A phenylalanine on one helix of the target, a DUF4240 domain-containing protein from unclassified Candidatus Omnitrophota, lay against side chains from three different helices of a 70-residue minibinder. All structures and outcomes here were computed, so the verdicts reflect predictions and not measured affinities.

Target sequence: MTEKEFWVFLSKSLARGRIPQLSGYRNSDDKLVDAAGAYFGGHSVLFEGHENLAKDIIVEIGELISIPDVTLRAKEAILMILAHHPSKEALWALTKYNKNPDKGLEYTAHFALQECEWWNE

Starting binder: LKSLREKYTAEELVSLGANDSGAFKKFLESAAKDAKKEEGKDYSFLDIINEILLMSMEDYAAKYGKPKAN

A model of the two together, with the target as the first chain:
């Protein structure tokens, strides 16, 4: 799956015309606080039935977050989806990503792994 | 952080953080100060944010059930 195909997939999965809140409003001058706010707003990515996504899709989007040319916005959306999927594939992708996250997504990656661990208990 | 859980919903704290990170920072400062006073323990912003995420996940599970792991 390419990044373009991912955005098409997400757009079709969301209700008509819905635009997810990625890289949300930031005015605190604290990177952790801003990342938490962005992560909180990023939950708007979660479409109905996201927890039931086929594992093949989870593996495909999990591979995208390791690709350097994929935008940070796409990776934010993917991390959110992975964080809320109760599968070992999602947990593995997040565990792997957290060992060497993209600069600027370190806190997002941490939050996603914590949530995914909770959902997979 | 029991007082925080009693005074606030996860939904309102998540909304605050998502829509006004400056106000959310002030909230985190106040929550850490109140918890220090009430519990005698130092909480980082990360500790409090993780608690809010836990509250959010618990609220979801209470309403809709926890999805089964495969």
């Amino acid at each position: 799956m390419t990044e373009k195909e991912f955005w098409v997939f997400l757009s079709k999965s969301l209700a008509r015309g819905r635009i997810p809140q990625l890289s949300g409003y930031r005015n605190s001058d604290d990177k952790l606080v801003d990342a938490a706010g962005a992560y909180f707003g990023g939950h708007s990515v979660l479409f109905e039935g996201h927890e039931n996504l086929a594992k093949d899709i989870i593996v495909e989007i999990g591979e995208l977050i390791s690709i350097p040319d994929v935008t940070l916005r796409a990776k934010e959306a993917i991390l959110m989806i992975l964080a809320h999927h109760p599968s070992k594939e999602a947990l593995w992708a997040l565990t792997k990503y957290n060992k060497n996250p993209d600069k600027g997504l370190e806190y997002t990656a941490h939050f996603a792994l914590q949530e995914c661990e909770w959902w997979n208990e | 952080l029991k007082s925080l859980r009693e005074k606030y919903t996860a939904e309102e704290l998540v909304s605050l953080g998502a829509n006004d990170s400056g106000a959310f920072k002030k909230f985190l400062e106040s929550a850490a100060k109140d918890a220090k006073k009430e519990e005698g323990k130092d909480y980082s912003f990360l500790d409090i944010i993780n608690e809010i995420l836990l509250m959010s996940m618990e609220d979801y599970a209470a309403k809709y059930g926890k999805p089964k792991a495969n």

That phenylalanine, F40, formed a hydrophobic patch with the target's L32, V33, A36, Y39 and F111. The binder's fourth helix ran across this patch toward the target's E115, W118 and W119, and its C-terminal tail continued to the target's P86. Each trial made one mutation in the parent sequence, meaning the best design up to that point, and was compared with it.

## Trial 1: L53->R

The binder's L53, in helix 4, sat against the target's Y39, F40 and F111. With L53->R, the design ranked worse. The arginine formed a salt bridge with the target's E115 and hydrogen bonds to Q114 and the F111 backbone, but left Y39. These polar gains probably did not repay the cost of putting a charge among aromatic rings.

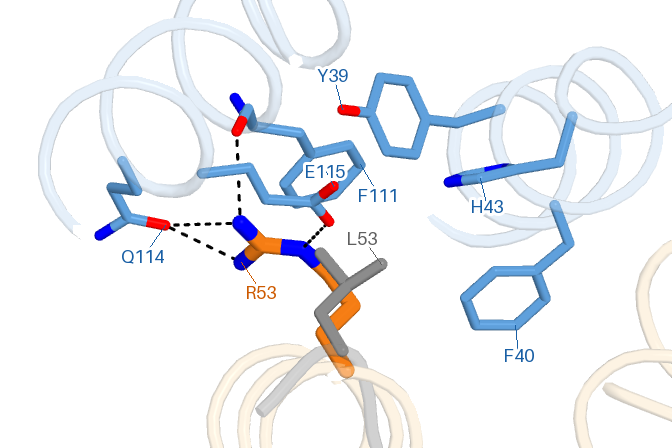
L53->R beside target Y39, F40, F111, Q114 and E115, with the old side chain gray, the new one orange and target residues blue. Here and below, any dashes link polar atoms that lie close in one sampled model; only those that persist from model to model count as bonds in the text.

## Trial 2: L53->Y

L53->Y put an aromatic ring in place of the same leucine, among the target's Y39, F40 and F111. It scored far below the parent sequence. Tyrosine kept those partners, while the binder's M57 lost the target's W119. The site may have suited leucine's shape better than a large, rigid ring.

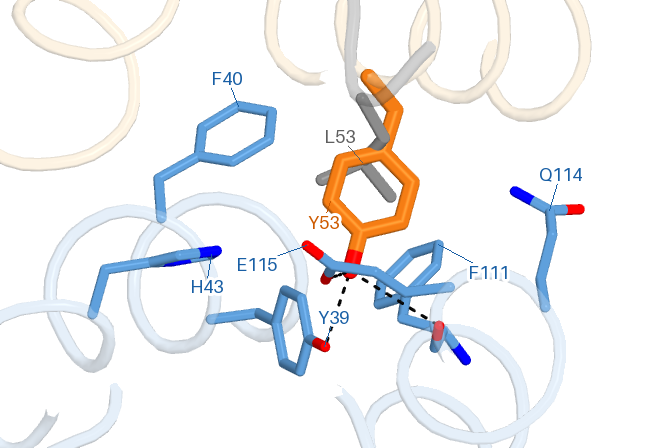
L53->Y with target Y39, F40 and F111.

## Trial 3: E58->K

E58, on binder helix 4, only grazed the target's W118. Reversing its charge with E58->K left the ranking about the same. Lysine was just as peripheral, which suggested that charge mattered little here.

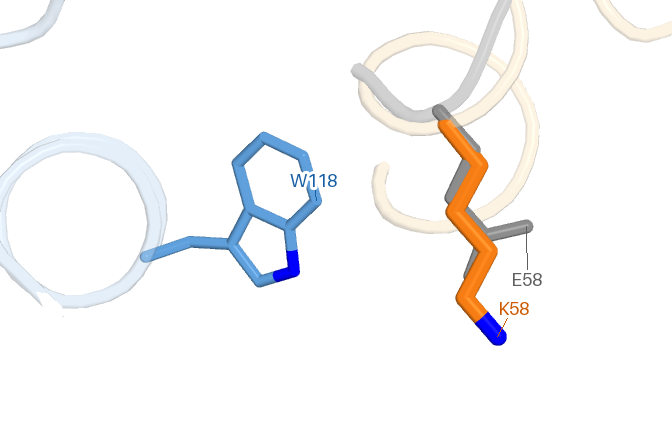
E58->K near target W118.

## Trial 4: E58->S

E58->S replaced that glutamate, at the fringe of the target's W118, with a small neutral residue. The design scored roughly level with the parent sequence. Serine also made little contact, so side-chain length seemed no more important than charge. E58 stayed.

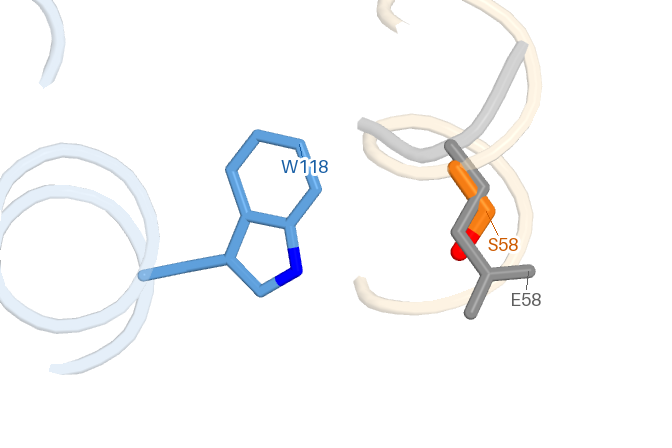
E58->S near target W118.

## Trial 5: L28->Y

In binder helix 3, L28 lightly brushed the target's V33. L28->Y was predicted to destabilize the complex. Tyrosine found no steady partner, and the binder's nearby K25 traded its salt bridge with the target's D29 for one with D30. The ring may have fitted poorly and nudged helix 3.

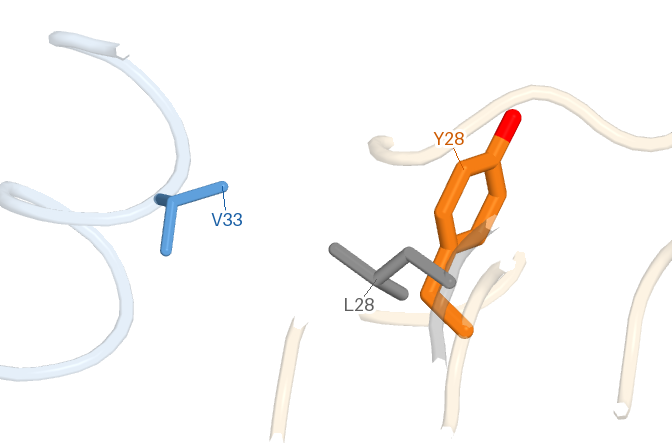
L28->Y near target V33.

## Trial 6: V14->I

The binder's V14, in helix 2, rested on the target's F40. V14->I ranked better and became the parent sequence. Isoleucine touched the same ring, and the gain came despite a lost hydrogen bond between binder S21 and target D34. Its extra carbon plausibly filled the space beside F40 more completely while keeping valine's branched, nonpolar character.

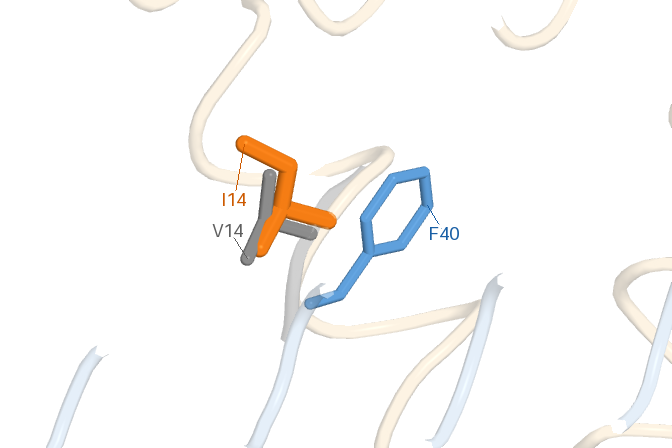
V14->I against target F40.

## Trial 7: L46->K

L46, early in binder helix 4, lay against the target's L32 and F111. The L46->K variant was expected to be a weaker binder. Lysine left both for the target's H110, and farther along the helix L54 and M57 lost the target's W118 and W119, respectively. A charged tip was probably a poor match for the nonpolar surface that leucine had covered.

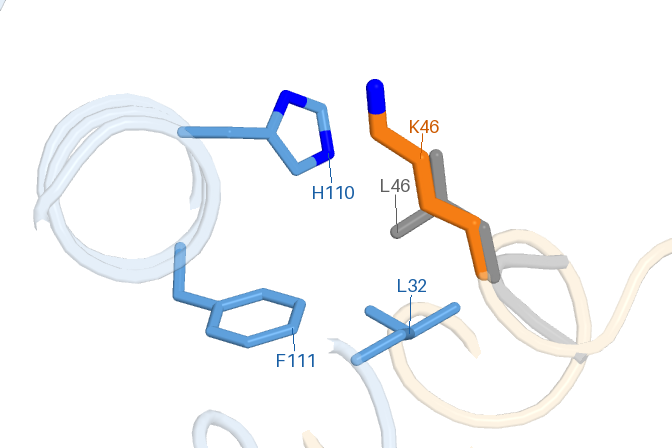
L46->K with target L32, H110 and F111.

## Trial 8: M57->R

M57, also in binder helix 4, touched the target's E115, W118 and W119. M57->R was predicted to stabilize the complex and joined V14->I in the parent sequence. Arginine kept these partners and added a salt bridge to E115. The hydrogen bond from binder S21 to target D34 returned, and binder L53 now also reached E115. Arginine likely suited this mixed surface because its long side chain could lie along the tryptophans while its charge paired with the glutamate.

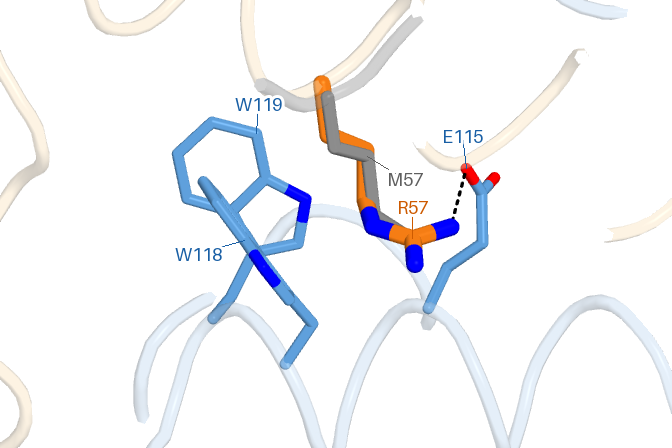
M57->R with target E115, W118 and W119.

## Trial 9: L53->I

The binder's L53 now contacted the target's Y39, F40, F111 and E115. Its isomer, introduced by L53->I, scored below the parent sequence. Isoleucine retained the same neighbors, but the binder's I49, one turn away, came off the target's F40. Together with the arginine and tyrosine results, this suggested that the position needed leucine's particular shape as well as its hydrophobicity.

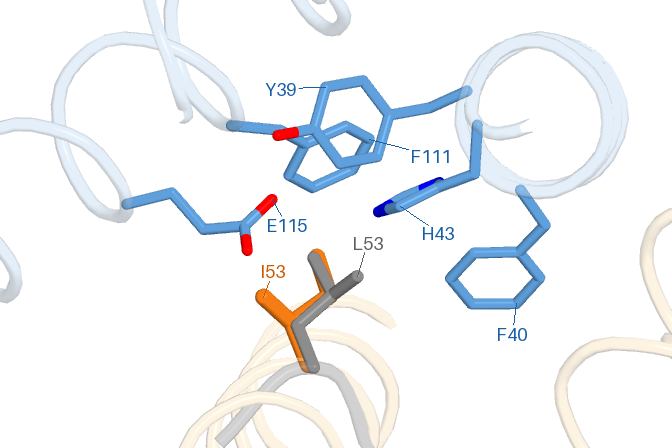
L53->I with target Y39, F40, F111 and E115.

## Trial 10: A69->I

In the binder's tail, A69 nestled against the target's P86 and N120. The design carrying A69->I ranked far worse. Isoleucine touched the same residues, and a distant hydrogen bond from binder N50 to target Q114 disappeared. There may have been room for little more than a methyl group, although the contacts alone did not show this.

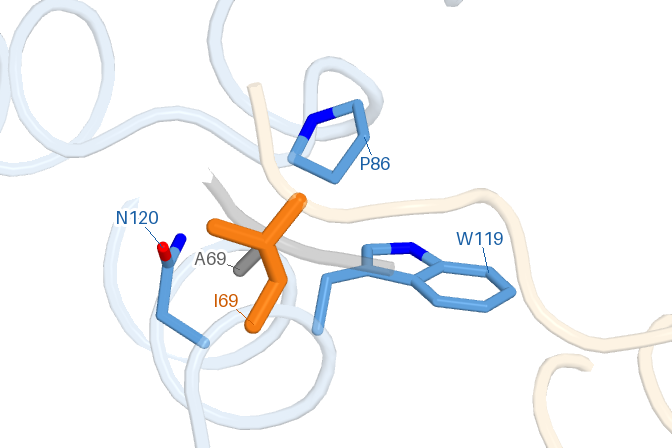
A69->I with target P86, W119 and N120.

## Trial 11: K68->R

The tail residue K68 made only glancing contact with the target's P86. K68->R, which preserved the positive charge, scored far below the parent sequence. Arginine remained equally marginal, and the binder's A61 gained contact with the target's W118. Nothing in these contacts accounted for so large a drop.

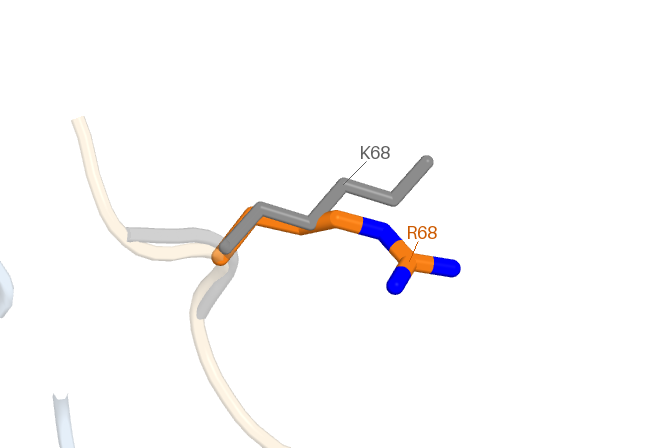
K68->R, with no target residue near enough to be drawn.

## Trial 12: A61->I

A61, late in binder helix 4, scarcely reached the target's W118. A61->I was predicted to destabilize the complex. Isoleucine gained contact with the target's W119, but the binder's R57 gave up its E115 salt bridge and hydrogen-bonded to the target's W118 backbone, which binder K66 had held before. The added bulk seemed to rearrange neighbors that were already well placed.

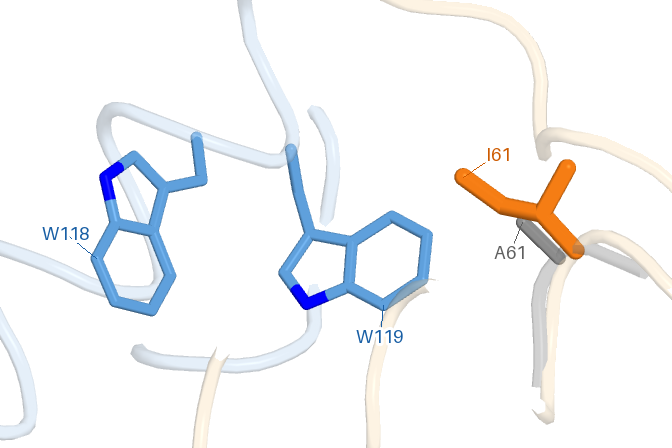
A61->I with target W118 and W119.

## Trial 13: K68->W

K68->W placed a large aromatic group where the binder's lysine had skimmed the target's P86. The result ranked worse. Tryptophan settled against the target's W119, while the binder's R57 left both W119 and E115 and formed a salt bridge with the target's E121 instead. That shift may have contributed, but it could not explain the earlier drop with arginine, so the preference for lysine remained unclear.

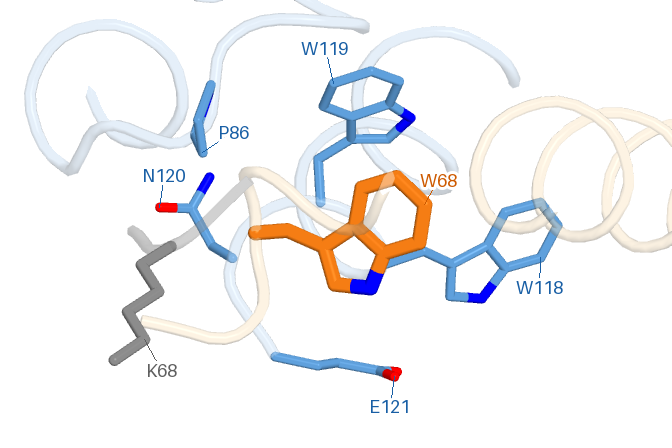
K68->W with target P86, W118, W119, N120 and E121.

## Trial 14: I49->F

I49 of binder helix 4 sat in the middle of the hydrophobic patch, touching the target's L32, A36, F40 and F111. After I49->F, the design was expected to be a much weaker binder. Phenylalanine lost L32, binder L53 lost F111, and binder R57 and K66 both lost the target's W119. The ring was probably too large for this spot and disturbed the seating of the helix.

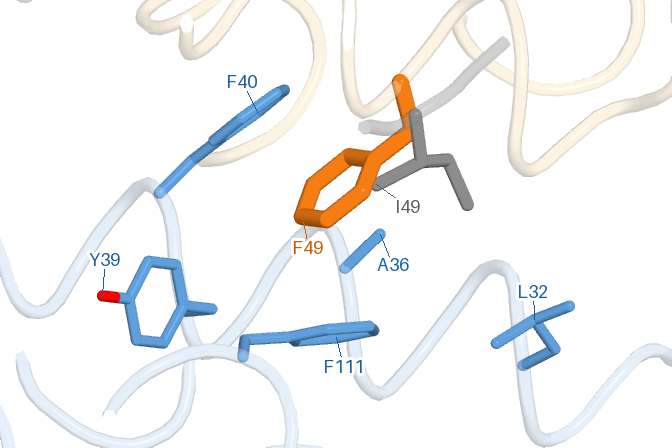
I49->F with target L32, A36, F40 and F111.

## Trial 15: L54->V

The binder's L54, in helix 4, leaned on the target's W118. Shortening it with L54->V gave a design that scored below the parent sequence. Valine made no lasting contact with the target, and binder R57 and K66 slipped off the target's W119. Leucine's extra reach was likely needed to meet the tryptophan.

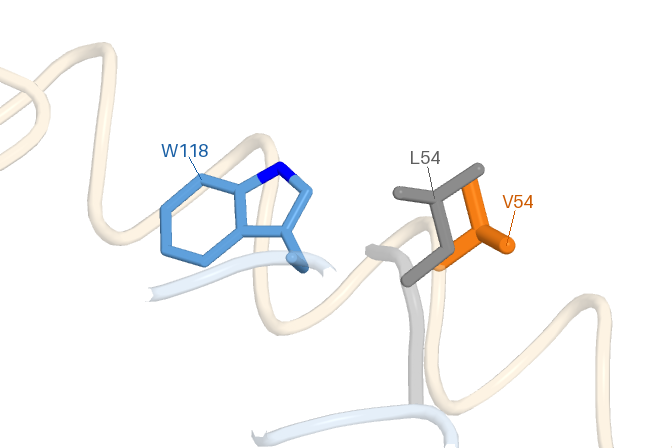
L54->V near target W118.

## Trial 16: P67->I

P67, in the binder's tail, lay against the target's E51 and W119. P67->I ranked far worse. Isoleucine held neither partner, and the salt bridge from binder R57 to target E115 was lost too. Proline restricts the backbone, and it may have kept the tail in a shape that fitted the target.

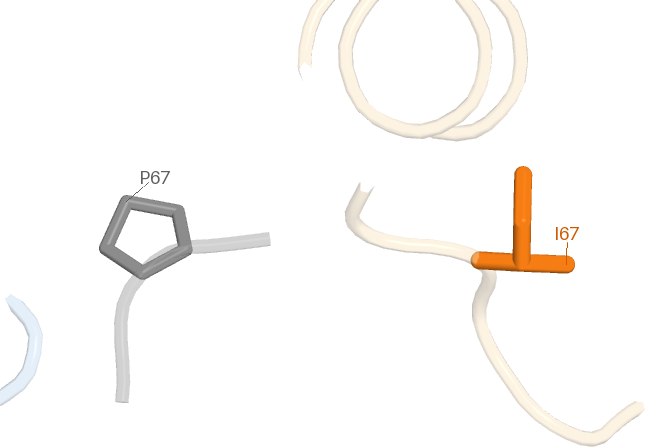
P67->I, with the old binder laid onto the new pose and no target residue near enough to be drawn.

## Trial 17: R57->H

The binder's R57 lay along the target's W118 and W119 and formed a salt bridge with E115. R57->H was predicted to destabilize the complex. Histidine kept W118 and hydrogen-bonded to E115, but lost the salt bridge and W119, while binder K66 and P67 also shed contacts. Histidine is shorter and mostly neutral, and methionine had reach without charge, so arginine's advantage probably lay in offering both.

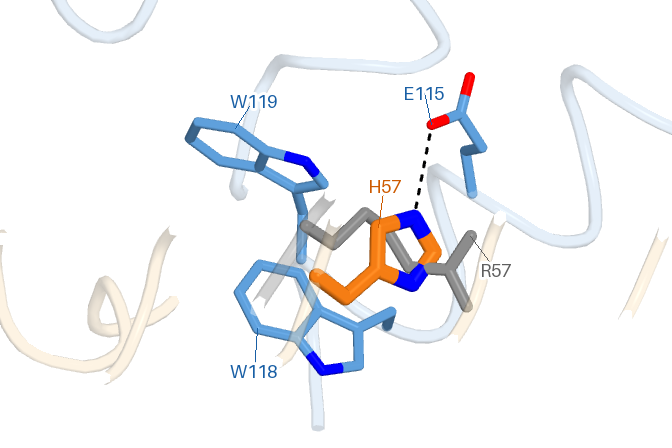
R57->H with target E115, W118 and W119.

## Trial 18: L28->K

In the current parent sequence, L28 of binder helix 3 rested against the target's V33. L28->K scored far below it. The variant could not be placed on the target with confidence, so no new contacts could be assigned. Since tyrosine had also ranked worse, the position seemed to favor an aliphatic side chain, perhaps partly to support the binder's own fold.

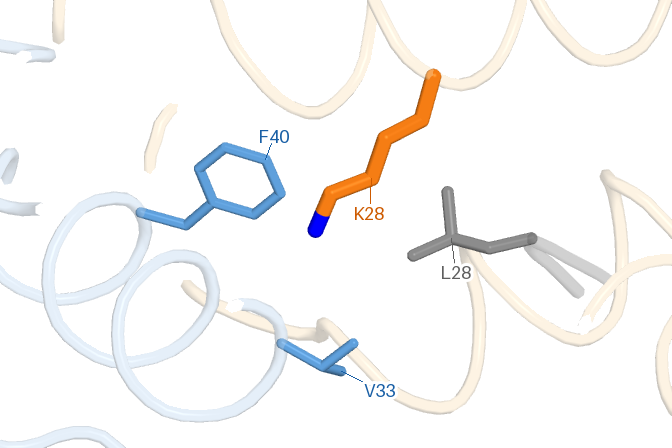
L28->K near target V33 and F40, with the variant laid onto the earlier design's pose.

## Trial 19: A69->L

A69->L enlarged the binder's tail alanine next to the target's P86 and N120. This variant was expected to be a much weaker binder. Leucine kept both partners, so the contacts offered no clear cause. The similar result with isoleucine pointed to size more than branching.

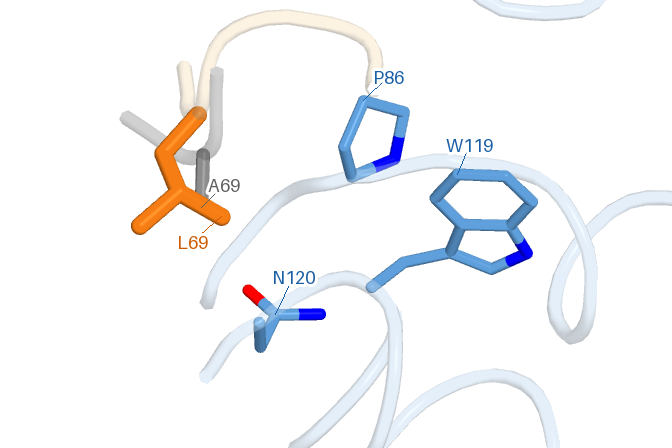
A69->L with target P86, W119 and N120.

## The resulting design

The best design overall carried V14->I + M57->R. It ranked far better than the starting binder, and its interface was predicted with confidence.

Final binder: LKSLREKYTAEELISLGANDSGAFKKFLESAAKDAKKEEGKDYSFLDIINEILLMSREDYAAKYGKPKAN

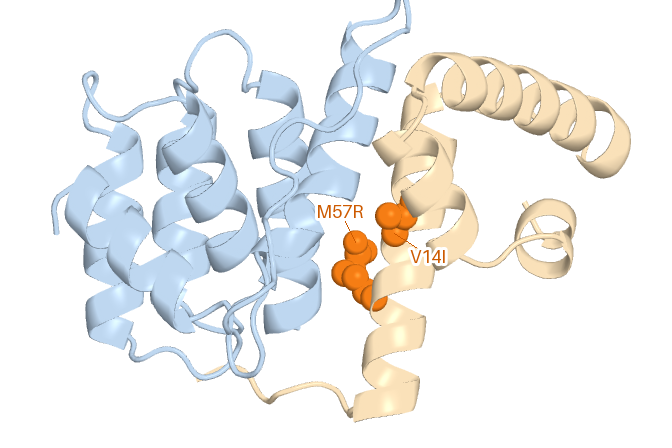
The whole final complex, with the target pale blue, the binder pale orange and the side chains that differ from the start as orange spheres.

The predictions favored closely fitted aliphatic side chains over the target's hydrophobic patch: binder I14 against F40, L28 by V33, L46 against L32 and F111, and I49 and L53 on F40 and F111. Charged replacements at binder positions 28, 46 and 53 ranked worse, as did aromatic ones at 28, 49 and 53, even when they added polar bonds or kept the old partners.

Around the target's E115, W118 and W119, the preference was for a long, positively charged arginine at binder position 57, supported by leucine at 54. The tail did best with P67, K68 and a small A69, while position 58 tolerated both a charge reversal and a shorter side chain. The changes to avoid, by these predictions, were added bulk at binder positions 61, 68 and 69, removal of the tail's proline, and new contacts gained at the expense of the salt bridge between binder R57 and target E115.